The target is a LIM zinc-binding domain-containing protein from leotiomyceta, possibly just one domain of it: MASESRNSHEDSAVPQKDSDQIQTPPPKFVVVKVFDSKRELTLHRLSSSTPFTCGRCNKDKTAKLVATYRNHWNDLRCNACYGELLLKD

The starting binder is a 118-residue nanobody: QLQLVESGGGLVQAGGSLRLSCTASGSVSAMGWFRQGPGKEREFVASIWWYDGSTYYADSVKGRFTISRDNAKNTLYLQMNSLKSEDTAVYYCAARRFFSPPLLVIHWGKGTRVTVSS

The site centres on a helix near the target's C-terminus, running from Asn79 to Leu87, with the basic loop residues Lys38 and Arg39 nearby. The nanobody lays Phe34, Phe44 and Tyr56 against this helix and reaches it with its three binding loops, CDR1 to CDR3. Numbering is sequential along each chain and follows no antibody scheme.

Nothing here is measured: all structures and outcomes are computed predictions. Each variant is built on the current lead, initially the starting nanobody, and compared with it.

## Variant 1: positions 56 and 104

Summary for tyrosine 56 to isoleucine with leucine 104 to tryptophan: a large predicted setback. Binder Tyr56, on the strand leaving CDR2, rests against the target's Tyr82, Gly83 and Leu86, while Leu104 in CDR3 only grazes target Arg39 and Asp89. The variant has no reliable placement on the target. Glycine leaves a flat patch on a helix, which may suit a ring better than branched isoleucine, but this pair cannot separate the two replacements.

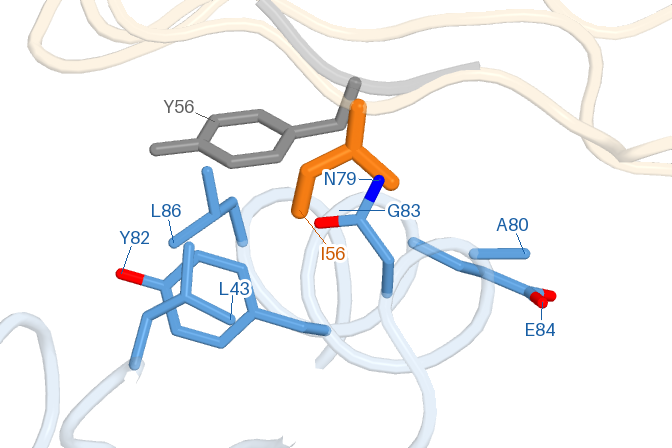
Tyrosine 56 to isoleucine, overlaid on the lead's pose near target Tyr82, Gly83 and Leu86, with the old side chain gray, the new one orange and target residues blue. The close-ups each come from a single predicted structure, whose polar contacts are dashed; the text counts only contacts that most of the models share.

## Variant 2: position 104

Predicted binding after leucine 104 to tryptophan alone: essentially unchanged. The larger side chain settles against target Asp89 to no evident benefit, and the lead stays. This points to the loss of Tyr56 as the likely problem in variant 1.

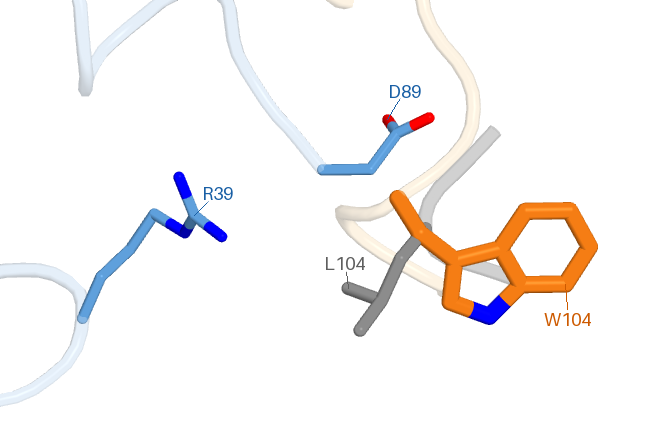
Leucine 104 to tryptophan beside target Arg39 and Asp89.

## Variant 3: positions 49 and 56

Applied together, tryptophan 49 to glutamate and tyrosine 56 to glutamate are predicted to be highly detrimental to binding. In the lead, Trp49 of CDR2 lies against target Lys38 and Leu86. Both aromatic rings on that leucine give way to carboxylates, and no dependable complex emerges. Charge is a poor cover for a hydrophobic surface, though either replacement could be responsible.

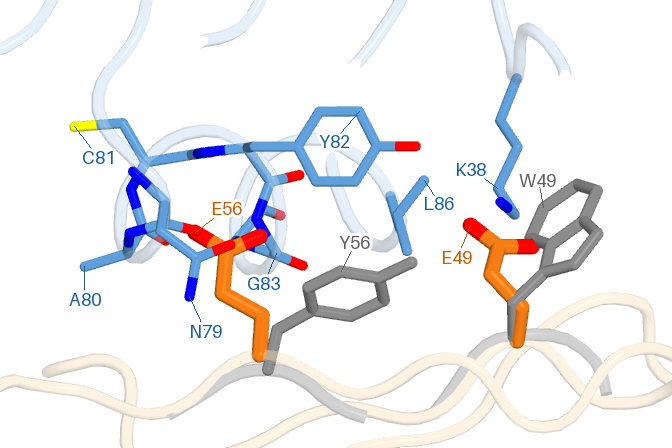
Tryptophan 49 and tyrosine 56 to glutamate, overlaid on the lead's pose near target Lys38, Tyr82 and Leu86.

## Variant 4: position 56

Tyrosine 56 to histidine amounts to a large predicted setback. The nanobody's position becomes uncertain even though a ring remains. Histidine is smaller and more polar, so it probably covers target Tyr82, Gly83 and Leu86 less well.

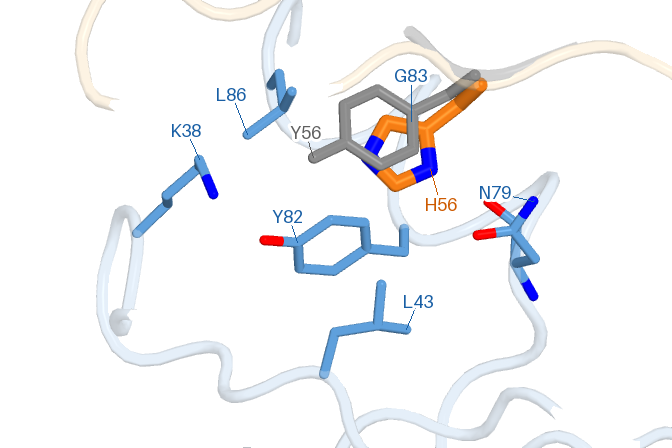
Tyrosine 56 to histidine, superimposed on the lead's pose near target Tyr82, Gly83 and Leu86.

## Variant 5: positions 56 and 94

Modelled binding after tyrosine 56 to tryptophan and alanine 94 to glycine: reduced. Binder Ala94, at the base of CDR3, just brushes target Leu87 in the lead. The variant gives no trustworthy contacts to inspect. Tryptophan may be too broad for tyrosine's place on the helix, or glycine may loosen the loop.

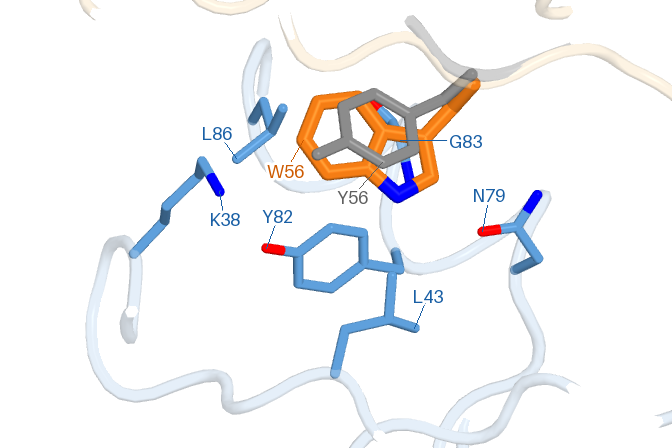
Tyrosine 56 to tryptophan, overlaid on the lead's pose near target Asn79, Tyr82 and Leu86.

## Variant 6: position 32

In this nanobody, glycine 32 to valine is predicted to harm binding severely. Gly32 sits just after CDR1, lightly touching target Leu87, and the valine variant cannot be docked with confidence. The absence of a side chain here probably leaves the room that the target's leucine needs.

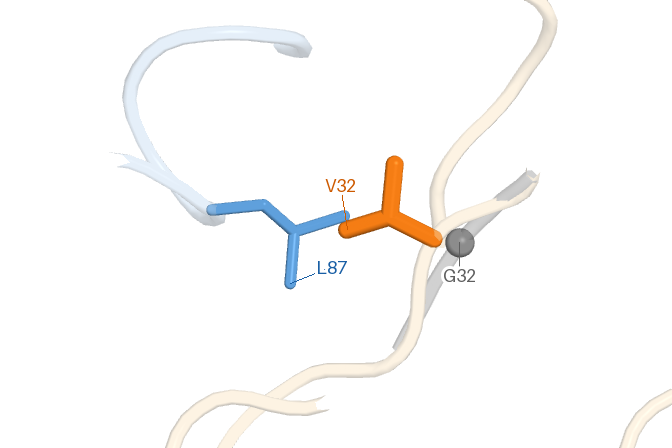
Glycine 32 to valine, laid onto the lead's pose beside target Leu87.

## Variant 7: positions 30 and 49

Summary for alanine 30 to valine with tryptophan 49 to glutamate: a large predicted improvement. In CDR1, Ala30 reaches only target Leu87, whereas Val30 meets both Leu86 and Leu87. Binder Glu49 keeps contact with Leu86 and forms a salt bridge to target Lys38. Elsewhere, binder Asp52 gives up its own bridge to that lysine, and Tyr56 gains contact with target Asn79.

Fuller hydrophobic packing and a better placed charge may both contribute. Since Glu49 is accepted here, Glu56 looks the likelier culprit in variant 3. Both replacements carry forward into the new lead.

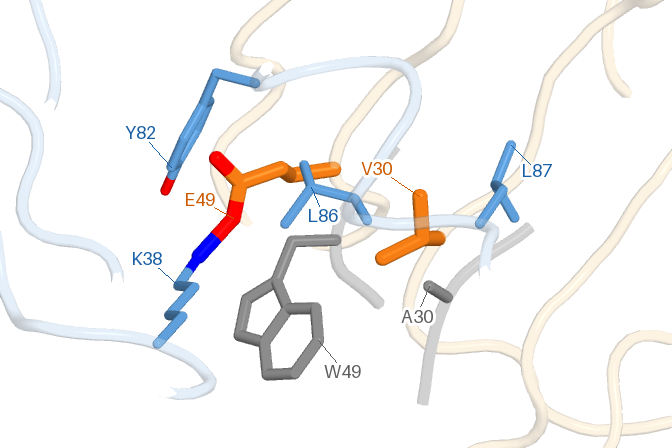
Alanine 30 to valine and tryptophan 49 to glutamate, with target Lys38, Leu86 and Leu87.

## Variant 8: position 96

Computed binding after arginine 96 to leucine: sharply reduced. Arg96 in CDR3 sits near the like charge of target Arg39, but it also hydrogen bonds to the backbone of target Leu86 and Lys88. Leucine cannot make those bonds, and the pose becomes unreliable. Backbone carbonyls at a helix's C-terminal end welcome a positive donor, which seems to outweigh any repulsion.

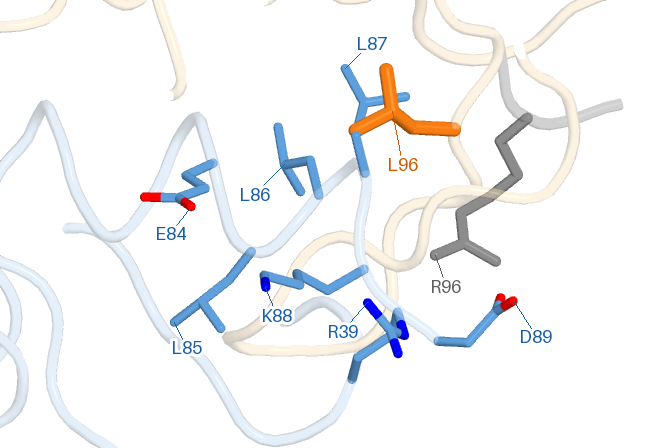
Arginine 96 to leucine, overlaid on the lead's pose near target Arg39, Leu86 and Lys88.

## Variant 9: position 104

Applied to the current lead, leucine 104 to tryptophan is predicted to be neutral for binding. Either side chain merely skims target Asp89, so the extra bulk appears to go unused. The lead keeps its leucine.

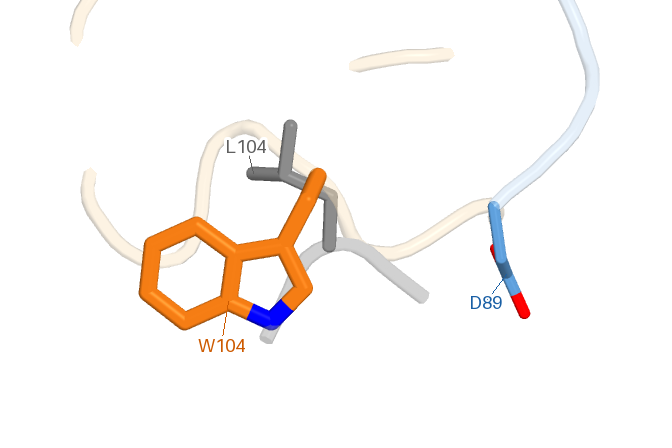
Leucine 104 to tryptophan next to target Asp89.

## Variant 10: positions 32 and 47

Glycine 32 to asparagine with serine 47 to arginine comes out as a major predicted setback. In the lead, Ser47 at the start of CDR2 hydrogen bonds to the backbone of target Gly83, and Gly32 borders target Leu87. No convincing arrangement is found for the variant. Both positions lie close against the helix, so either larger residue could crowd it.

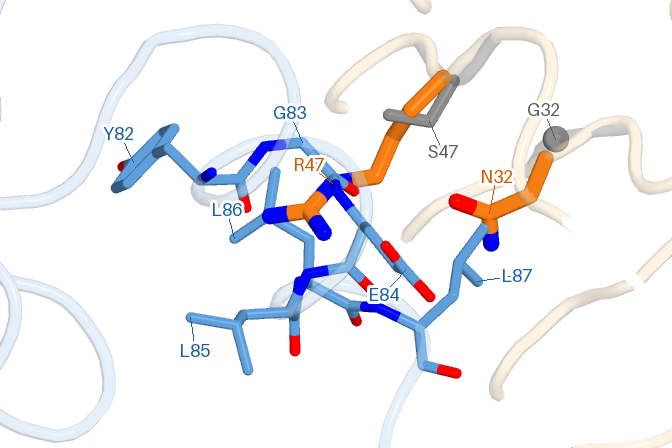
Glycine 32 to asparagine and serine 47 to arginine, superimposed on the lead's pose near target Gly83 and Leu87.

## Variant 11: positions 30 and 47

Expected binding after valine 30 to phenylalanine and serine 47 to histidine: greatly reduced. Rings replace the compact valine on target Leu86 and Leu87 and the serine bonded to target Gly83, leaving the complex poorly defined. Crowding is again plausible, at one position or both.

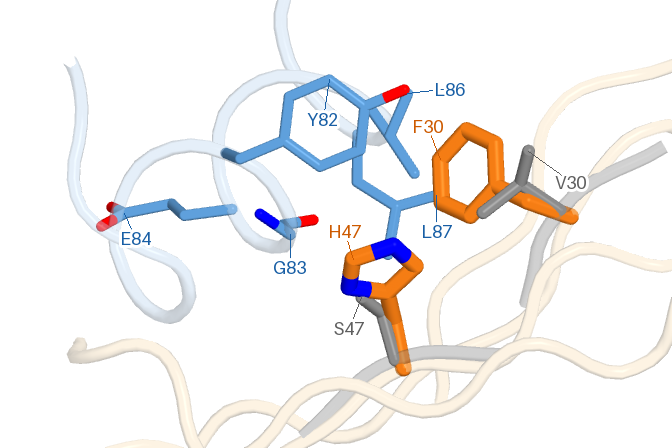
Valine 30 to phenylalanine and serine 47 to histidine, overlaid on the lead's pose near target Gly83, Leu86 and Leu87.

## Variant 12: positions 49 and 106

Together, glutamate 49 to serine and isoleucine 106 to valine are predicted to be strongly detrimental to binding. Ser49 offers target Lys38 a hydrogen bond in place of the salt bridge and no longer reaches Leu86. In CDR3, Val106 still contacts target Leu87 and Lys88, as isoleucine does. The visible losses are at position 49, although the smaller valine may also cost something.

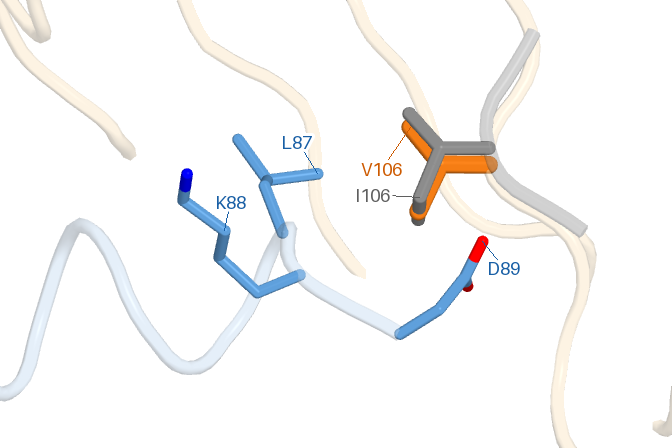
Isoleucine 106 to valine, with target Leu87, Lys88 and Asp89.

## Variant 13: positions 49 and 96

Summary for glutamate 49 to asparagine with arginine 96 to aspartate: a large predicted setback. The nanobody finds no secure placement. Asparagine lacks the charge that pairs with target Lys38. Aspartate might seem a good partner for target Arg39, but it cannot donate arginine's hydrogen bonds to the target backbone. Either loss could explain the result.

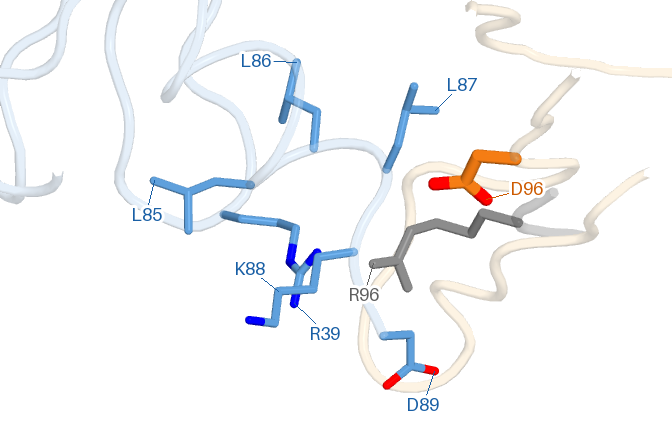
Arginine 96 to aspartate, with target Arg39, Leu86 and Lys88.

## Variant 14: position 30

Predicted binding after valine 30 to proline: much reduced. The lead's packing against target Leu86 and Leu87 gives way to an uncertain pose. Proline is also compact and nonpolar, but it restricts the backbone and lacks an amide hydrogen, so it may distort the end of CDR1.

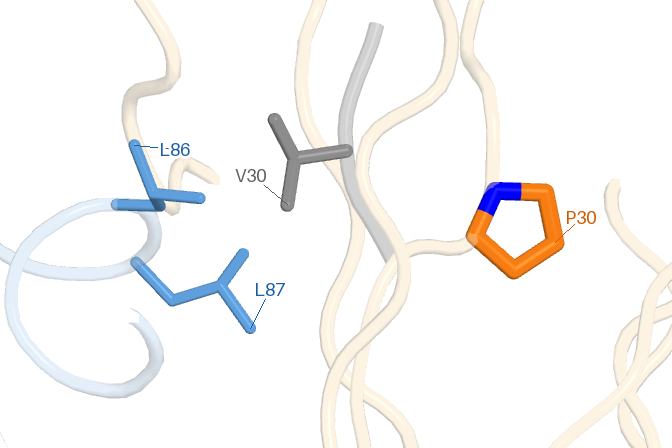
Valine 30 to proline, laid onto the lead's pose beside target Leu86 and Leu87.

## Variant 15: positions 56 and 106

Applied to this binder, tyrosine 56 to methionine and isoleucine 106 to lysine are predicted to damage binding badly. No reliable complex results. Flexible methionine may be a poor substitute for a flat ring along the helix, and lysine brings a positive charge toward target Leu87 and Lys88, neither a natural partner for it.

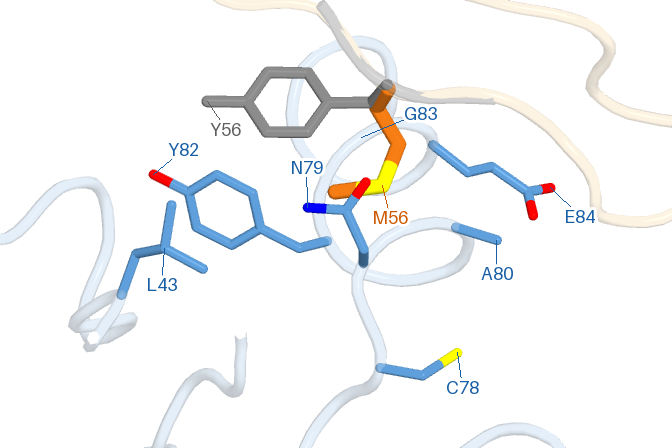
Tyrosine 56 to methionine, overlaid on the lead's pose near target Asn79, Tyr82 and Gly83.

## Variant 16: positions 99 and 104

Phenylalanine 99 to threonine with leucine 104 to tryptophan amounts to a predicted improvement. Where Leu104 only grazes target Asp89, Trp104 now lies against target Lys38, Arg39 and Leu86. An indole ring suits both leucine and the long stems of basic side chains.

Position 99, also in CDR3, makes no consistent target contact before or after. Yet tryptophan alone is neutral on this same lead, which suggests that Thr99 acts indirectly, perhaps letting the loop present the ring differently. The pair carries forward as the current lead.

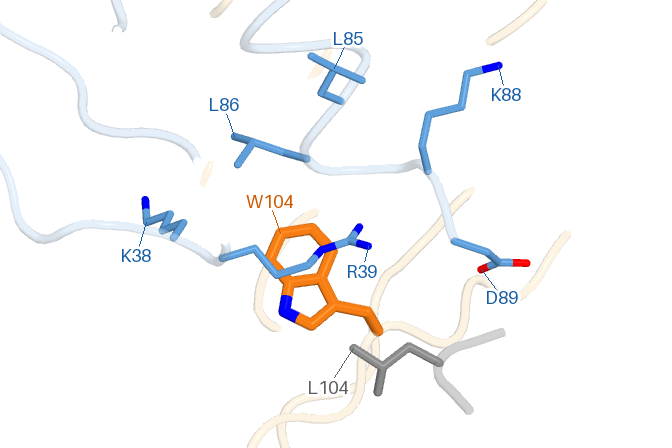
Leucine 104 to tryptophan, with target Lys38, Arg39 and Leu86.

## Variant 17: position 54

Modelled binding after serine 54 to leucine: improved. Ser54 in CDR2 has no lasting contact with the target, whereas leucine reaches the target's Phe35. Covering that ring with a nonpolar side chain probably extends the hydrophobic interface beyond the helix. Leu54 joins the current lead.

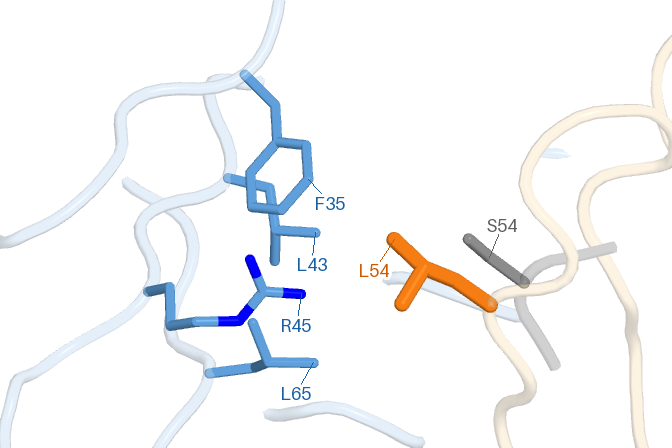
Serine 54 to leucine, with target Phe35, Leu43, Arg45 and Leu65.

## Variant 18: positions 54 and 96

In combination, leucine 54 to asparagine and arginine 96 to leucine are predicted to be highly detrimental to binding. The pair removes the hydrophobic partner of target Phe35 and the hydrogen bond to the backbone of target Leu86, and the pose is no longer dependable. Variant 8 suggests that losing the arginine could be enough by itself.

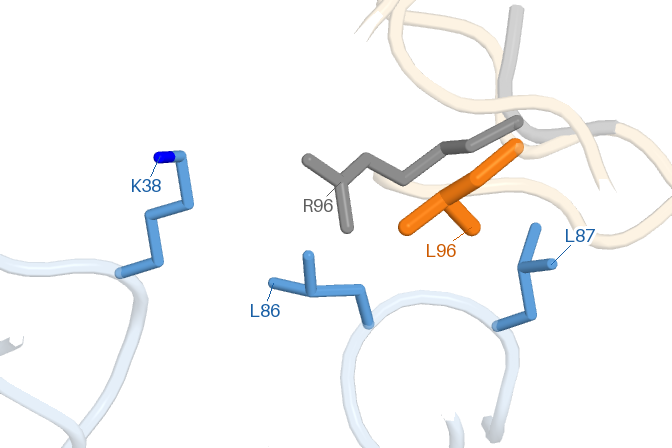
Arginine 96 to leucine, superimposed on the lead's pose near target Lys38, Leu86 and Leu87.

## What the target wants

The best design is variant 17, predicted to bind far better than the start. It carries Val30, Glu49, Leu54, Thr99 and Trp104, and its interface is modelled with confidence.

Its sequence is: QLQLVESGGGLVQAGGSLRLSCTASGSVSVMGWFRQGPGKEREFVASIEWYDGLTYYADSVKGRFTISRDNAKNTLYLQMNSLKSEDTAVYYCAARRFTSPPLWVIHWGKGTRVTVSS

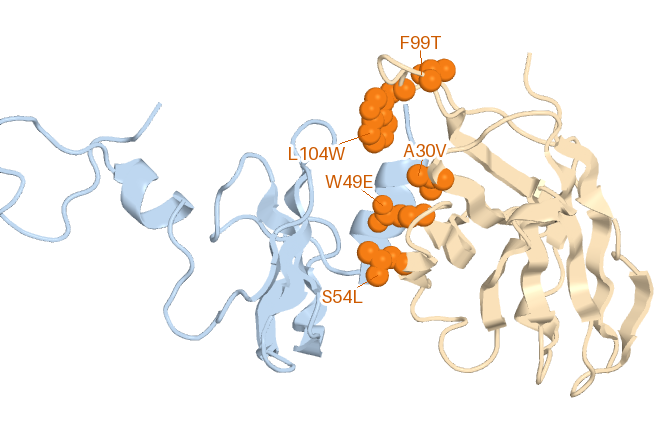
The whole final complex, with the target pale blue, the binder pale orange and side chains that differ from the start as orange spheres.

The predictions favor a close hydrophobic fit around the target helix. Binder Tyr56 covers the surface around target Gly83, and every variant that replaces it fares worse. Binder Val30, Phe34 and Ile106 surround target Leu87. Binder Phe44 also rests on the helix, and Asp59 pairs with target Lys59 and Lys61, though these two positions, like Phe34, go untested.

They also favor precise polar partners: a small hydrogen-bonding serine at binder position 47, glutamate at 49 for target Lys38, and arginine at 96 for the backbone at the helix's end. Around that core, they reward leucine at 54 against target Phe35, and tryptophan at 104 when threonine occupies 99.

The changes to avoid, by these predictions, are added bulk at binder position 32, proline at 30, and the loss of Tyr56 or Arg96. Large side chains at 30 or 47, short neutral ones at 49 and lysine at 106 also look unfavorable, though that evidence comes only from paired replacements.